Fitting a nanobody to TonB

An exposed strand edge poses a double chemical problem: its backbone groups give up water readily only for other hydrogen-bond partners, while the nonpolar side chains nearby need covering without crowding. This site on the energy transducer TonB from Trinickia combined such a strand with a long, partly hydrophobic loop. All structures and binding effects here came from computation, not experiment.

Target: MAKQPPSASASSSAIPEHQASAVVASEAQTEPIFNAAYLHNPAPDYPPMALQRRWEGTVLLKVRVLADGRAEQVTVITSSGHASLDDAAVQAVTAWRFIPARRAGEAIDGWVHVPLVFKAE

Starting nanobody: QVQLVESGGGLVQAGGSLRLSCAASGRTFDIFQMGWFRQAPGKERDIVAAINLETGGAYYADSVKGRFTISRDNAKNTVYLQMNSLKPEDTAVYYCNADVIYYRRGKFEESWGQGTQVTVSS

The predicted pose of the binder on its target:
């Protein structure tokens, strides 16, 4: 019984379970995909007042994508500087469909950053 | 505003390999994902593979998993598709795509290459 600590058991048994847990928690296998042409995701409407005022900017969103490809949570990480543009981006992306993240061939929940660029041009 | 140039297509026997390249130029800083699509005669374009340019995370259609590998060289704004163990059903025109998202006129701006023919003979 005492010989387990100095042998490979001390290094092998404890290490594999800890590393397996860390790998499972990572979700770094793939990220969700939001290709608009393939997924038929509609662009947000440009808010009329923002377009009239020539407001523009980039909204950076962080999106939690469920294993079925739907957005569960859409959060503004970086504002465009205008709440109406931010809100339009959130509203559109909430209805989008995604190719979900995958781990070992299985669809899983995951996160993706989605940038939306509003140009008043 | 973004130009895509594909290369590497051709005729190859079943079991063979090809490597496709897609070089992006112009206004590339807004590109976050790129992909390869293919279209056989009389069919719609289907996704083959896609890559997140920030993380390198890759997606593959089930029909090509284990045979195709997508990769990137961000310094050259280029993505590659290594196609191994090719089958006659892989015969198609292969297109590179970059989604650049602008909302001035209520549409996405999409960029597609000209396509490159891949023909796999039995």
């Amino acid at each position: 019984m005492a010989k387990q600590p100095p042998s490979a058991s001390a290094s092998s048994s404890a290490i594999p379970e800890h590393q397996a847990s860390a790998v499972v928690a990572s979700e770094a296998q793939t990220e969700p995909i939001f290709n608009a042409a393939y997924l038929h995701n509609p662009a947000p409407d440009y808010p009329p007042m923002a377009l009239q005022r020539r407001w523009e900017g980039t909204v950076l969103l962080k999106v939690r994508v469920l294993a079925d490809g739907r957005a569960e949570q859409v959060t503004v990480i970086t504002s465009s500087g205008h709440a109406s543009l931010d809100d339009a981006a959130v509203q559109a992306v909430t209805a989008w469909r995604f190719i979900p993240a995958r781990r070992a061939g299985e669809a899983i929940d995951g996160w993706v950053h989605v940038p939306l660029v509003f140009k008043a041009e | 505003q973004v130009q895509l140039v594909e290369s590497g297509g051709g005729l190859v026997q079943a079991g063979g390999s090809l490597r496709l390249s897609c070089a992006a130029s112009g206004r590339t800083f807004d590109i976050f994902q790129m992909g390869w699509f293919r279209q056989a005669p009389g069919k719609e374009r289907d996704i083959v593979a896609a890559i997140n340019l920030e993380t390198g995370g890759a997606y593959y259609a089930d029909s090509v998993k284990g045979r195709f590998t997508i990769s990137r060289d961000n310094a050259k704004n280029t993505v590659y598709l290594q196609m191994n163990s090719l089958k006659p059903e892989d015969t198609a025109v292969y297109y590179c795509n970059a989604d650049v998202i602008y909302y001035r006129r209520g549409k996405f701006e999409e960029s597609w290459g000209q396509g490159t023919q891949v023909t796999v003979s039995s």

Residues are numbered sequentially along each chain, not by an antibody scheme. Edits always refer to the nanobody, and the starting design served as the first lead.

The first mutant was p.Tyr102Phe + p.Tyr103Arg, in CDR3. Tyr102 had rested on TonB Val117 and Lys119, while Tyr103 lay against the target's Ala43, Pro44 and Phe118 and paired its backbone with Val117. The pair was predicted to weaken binding greatly. No reliable pose emerged. Placing a charge on a nonpolar patch may have been costly, though neither edit was tested alone.

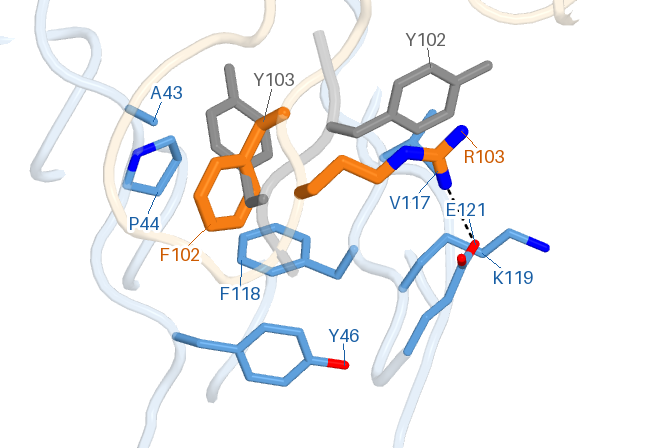
The p.Tyr102Phe + p.Tyr103Arg edits near TonB Pro44, Val117, Phe118 and Lys119, with old side chains gray, new ones orange and target residues blue. In every panel, a dashed line is a polar contact in that particular model; the discussion ignores those that don't recur across predictions.

In p.Gln33Val + p.Gly106Met, the original CDR1 glutamine had contacted TonB Ile33 and Phe34, hydrogen-bonding to the latter's backbone; the CDR3 glycine only grazed Ala43 and Pro44. This mutant underperformed badly in silico and could not be placed with confidence. Valine cannot make that side-chain bond, and methionine may have restricted the loop.

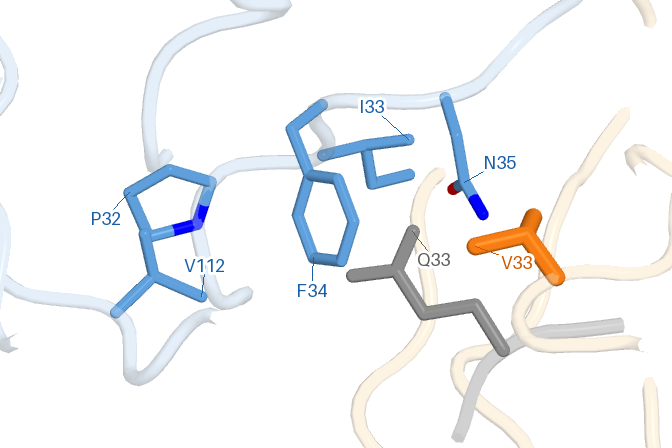
The p.Gln33Val edit beside TonB Ile33, Phe34 and Asn35.

Next came p.Gly57Phe + p.Glu110Thr. Gly57 in CDR2 had brushed TonB Glu31, and Glu110 in CDR3 had leaned on TonB Ala37. The combination was expected to hurt. Its pose was again uncertain, leaving no contacts to explain why.

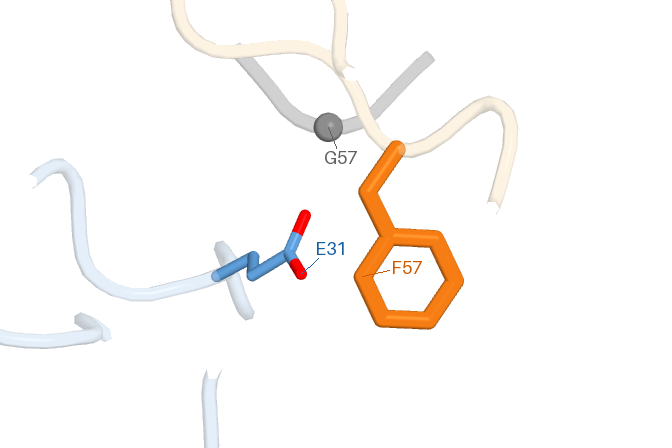
The p.Gly57Phe edit near TonB Glu31.

The single edit p.Tyr103Val removed the ring lying over TonB Ala43, Pro44 and Phe118. It was predicted to strengthen binding greatly, and the mutant became the current lead. Valine retained Pro44 and Phe118 and extended the backbone pairing from Val117 to Lys119. Elsewhere, nanobody Phe32 reached TonB Leu60 and nanobody Glu54 bonded to His113. A compact, β-branched side chain probably let CDR3 settle along the strand while still covering the patch.

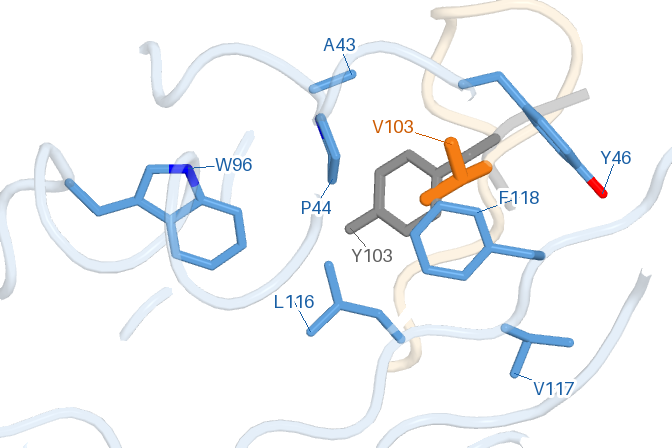
The p.Tyr103Val edit among TonB Ala43, Pro44, Tyr46 and Phe118.

On that background, p.Gly57Ser changed a glycine that skimmed TonB Gln29 and Glu31. The mutant was inferior by the score. Serine added only a glancing touch on TonB Thr30, and the distant bond between nanobody Asp99 and TonB Asn35 disappeared. The local contacts offered no clear reason.

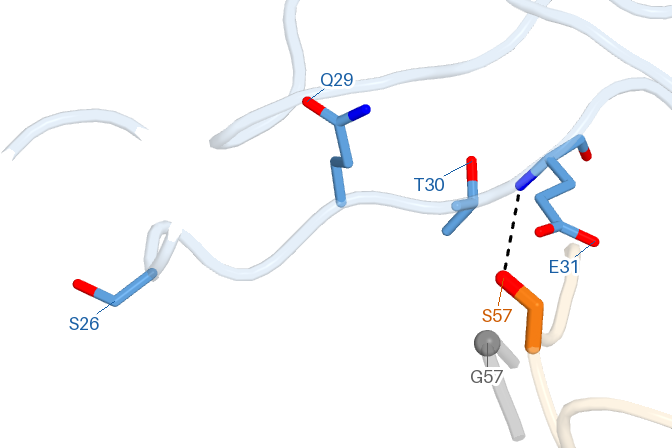
The p.Gly57Ser edit near TonB Gln29, Thr30 and Glu31.

With p.Arg105Lys, the residue replaced was a CDR3 arginine resting on TonB Leu51. The swap was predicted to be tolerated, with essentially no change, and was not kept. Lysine made the same contact, presumably because either aliphatic stem could cover the leucine.

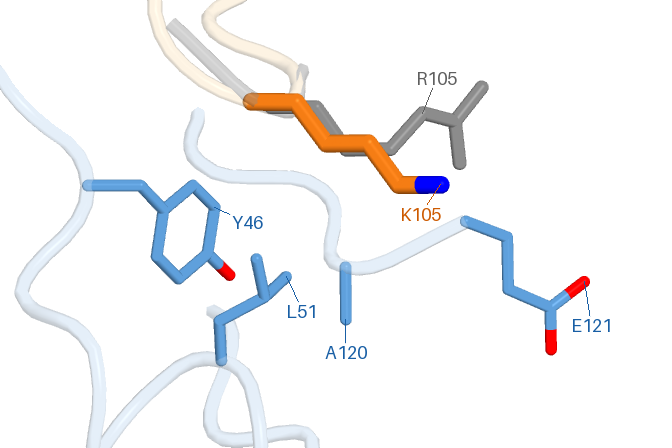
The p.Arg105Lys edit beside TonB Leu51.

The mutant p.Ala50Pro + p.Arg104Lys altered a CDR2 alanine against TonB Ile33 and a CDR3 arginine that lay on TonB Lys119 and formed a salt bridge with Glu121. It was predicted to be damaging. Both packing contacts survived, but the salt bridge did not. Lysine's shorter reach could account for this, as could backbone strain from proline.

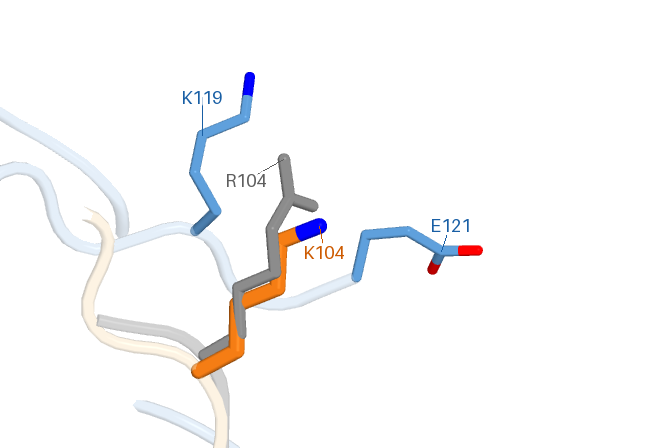
The p.Arg104Lys edit beside TonB Lys119 and Glu121.

Before p.Asp30Phe + p.Ile101Met, Asp30 in CDR1 had only light contact with TonB Thr58, Pro115 and Val117. Ile101 in CDR3 sat among the target's Phe34, Trp96 and Leu116, its backbone paired with Val117. The mutant underperformed the current lead in silico. Phenylalanine gained Val117, but methionine lost Leu116, and nanobody Phe32 left TonB Leu60 and His113. The unbranched chain may have fitted less snugly, or the new ring may have displaced CDR1.

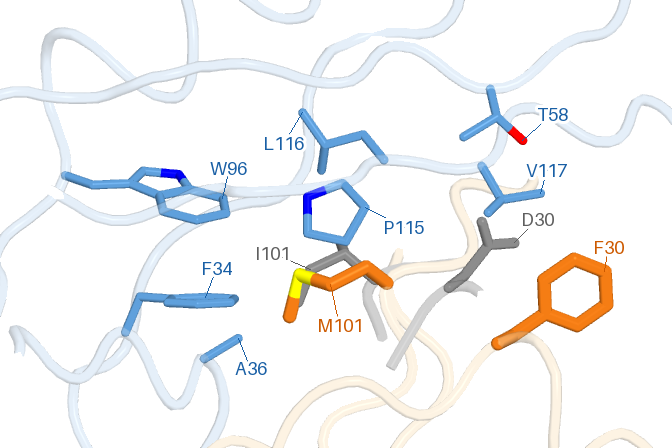
The p.Asp30Phe + p.Ile101Met edits near TonB Phe34, Trp96, Leu116 and Val117.

Charges entered with p.Tyr59Asp + p.Phe108Arg. Tyr59 in CDR2 had covered TonB Ile33, Ile99 and Arg102, and Phe108 in CDR3 had spanned the target's Ala36, Pro42, Ala43, Pro44 and Trp96. Binding was predicted to weaken sharply. Aspartate touched TonB Thr30 and Arg102 but neither isoleucine; arginine bonded to the Asn41 backbone and kept only Ala43 of the old patch. The new polar contacts probably could not repay the lost hydrophobic burial.

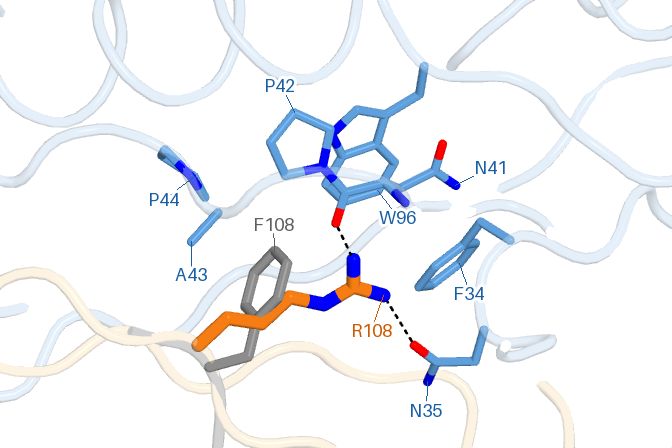
The p.Phe108Arg edit near TonB Asn41, Ala43, Pro44 and Trp96.

The edit p.Val103Ala trimmed the side chain seated on TonB Pro44 and Phe118. By the score, the result was far inferior. Alanine still touched both, but the backbone bond to TonB Lys119 was gone, as it had been with tyrosine. Valine's intermediate size and strand preference seemed to suit this position better than either.

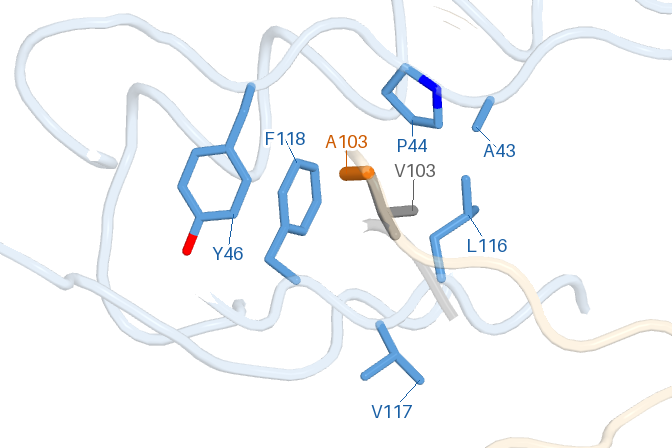
The p.Val103Ala edit near TonB Pro44 and Phe118.

In p.Asp99Ser, the outgoing CDR3 aspartate had contacted TonB Phe34 and Asn35 and hydrogen-bonded to the latter. The change was expected to hurt. Serine scarcely reached either residue, suggesting that it was too short for the gap.

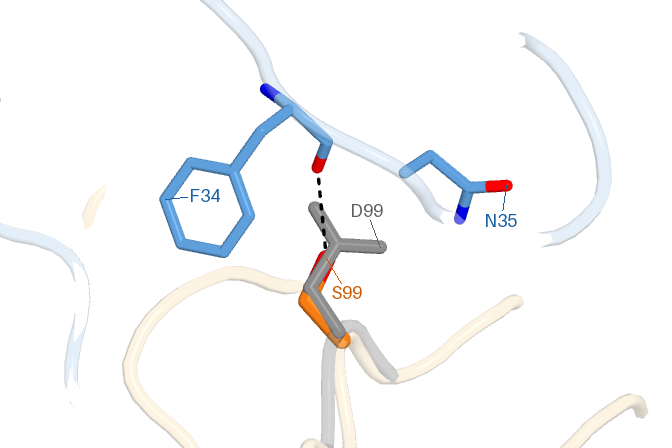
The p.Asp99Ser edit by TonB Phe34 and Asn35, with the old binder overlaid on the new pose.

The pair p.Phe32Asn + p.Thr55Glu replaced a CDR1 ring lying across TonB Leu60, His113 and Pro115, and a CDR2 threonine hydrogen-bonded to TonB Glu31. It was predicted to weaken binding. Asparagine traded the packing for a bond to the His113 backbone, while glutamate faced the like charge of Glu31. Lost burial and repulsion were both plausible causes.

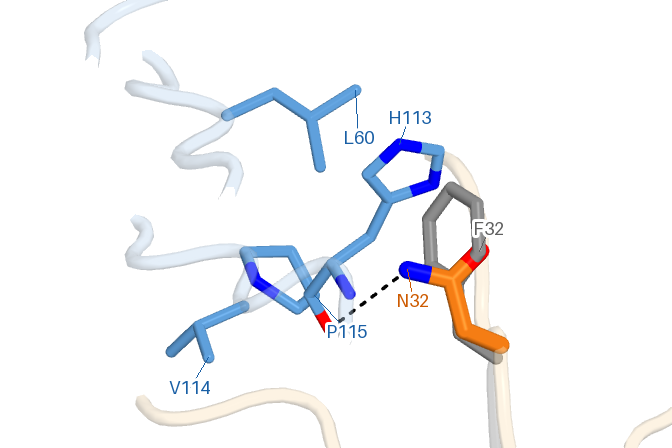
The p.Phe32Asn edit near TonB Leu60, His113 and Pro115.

With p.Asp30Gly, a side chain on the fringe of TonB Thr58, Pro115 and Val117 was removed. This mutant underperformed in silico. Glycine made no lasting contact, and nanobody Phe32, Asn52 and Glu54 lost their respective contacts with TonB Leu60, Glu31 and His113. Aspartate may have helped hold CDR1 in shape.

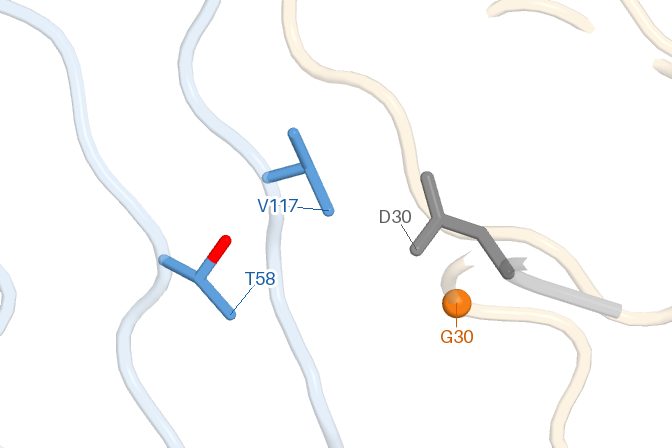
The p.Asp30Gly edit near TonB Thr58 and Val117.

The mutant p.Phe32Tyr + p.Phe108Leu changed the ring on TonB Leu60, His113 and Pro115 and the ring spanning Ala36, Pro42, Ala43, Pro44 and Trp96. It was predicted to be advantageous and became the current lead. Tyrosine preserved the former contacts, whereas leucine kept only Ala43 and Pro44. Nanobody Ile47 gained TonB Ile33, and nanobody Asp99 gained Pro115 while losing its Asn35 bond. The interface may have reseated with its nonpolar character intact, but neither edit could be credited alone.

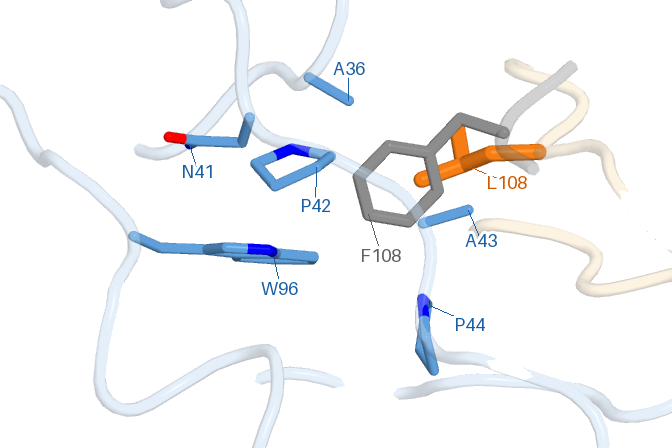
The p.Phe108Leu edit near TonB Ala43, Pro44 and Trp96.

Then came p.Gly57Ser + p.Ile101Leu, changing the glycine near TonB Gln29 and Glu31 and the isoleucine among Phe34, Trp96 and Leu116. The mutant outperformed the current lead in silico and replaced it. Leucine kept those hydrophobic partners and added a backbone bond to TonB Pro115, while nanobody Leu108 reached Trp96. Serine merely brushed Gln29. Because serine alone had fared worse, leucine seemed the likelier contributor, although that test used an earlier lead.

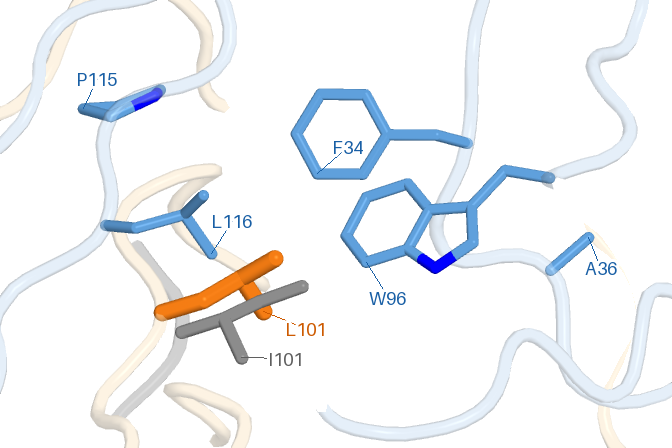
The p.Ile101Leu edit among TonB Phe34, Trp96, Pro115 and Leu116.

This was the best design overall, carrying p.Phe32Tyr + p.Gly57Ser + p.Ile101Leu + p.Tyr103Val + p.Phe108Leu. It was far superior to the start by the score, with a confidently modelled interface.

Final nanobody: QVQLVESGGGLVQAGGSLRLSCAASGRTFDIYQMGWFRQAPGKERDIVAAINLETGSAYYADSVKGRFTISRDNAKNTVYLQMNSLKPEDTAVYYCNADVLYVRRGKLEESWGQGTQVTVSS

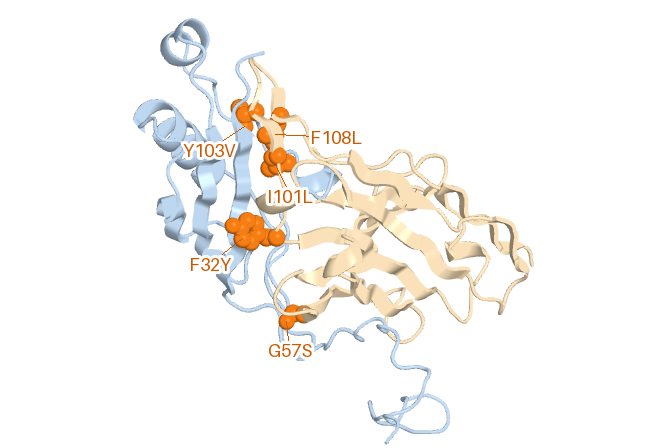
The final complex, with TonB pale blue, the nanobody pale orange and side chains differing from the start as orange spheres.

The predictions favored a CDR3 whose backbone paired with TonB Pro115, Val117 and Lys119. They preferred valine at nanobody position 103, over the target's Pro44 and Phe118, and a branched hydrophobe at 101, against Phe34, Trp96 and Leu116. The better designs also had a nonpolar side chain at 108 and aromatics at 32 and 59, covering the target's Leu60 and Ile33 respectively. They retained Asp30, Gln33, Asp99 and Arg104, with an uncharged hydrogen-bonding partner facing TonB Glu31, while position 105 accepted either arginine or lysine. The predictions argued against too much or too little bulk at 103 and against shortening 30 or 99. Less certainly, since those edits came in pairs, they disfavored charges on the hydrophobic patches and an acid beside TonB Glu31.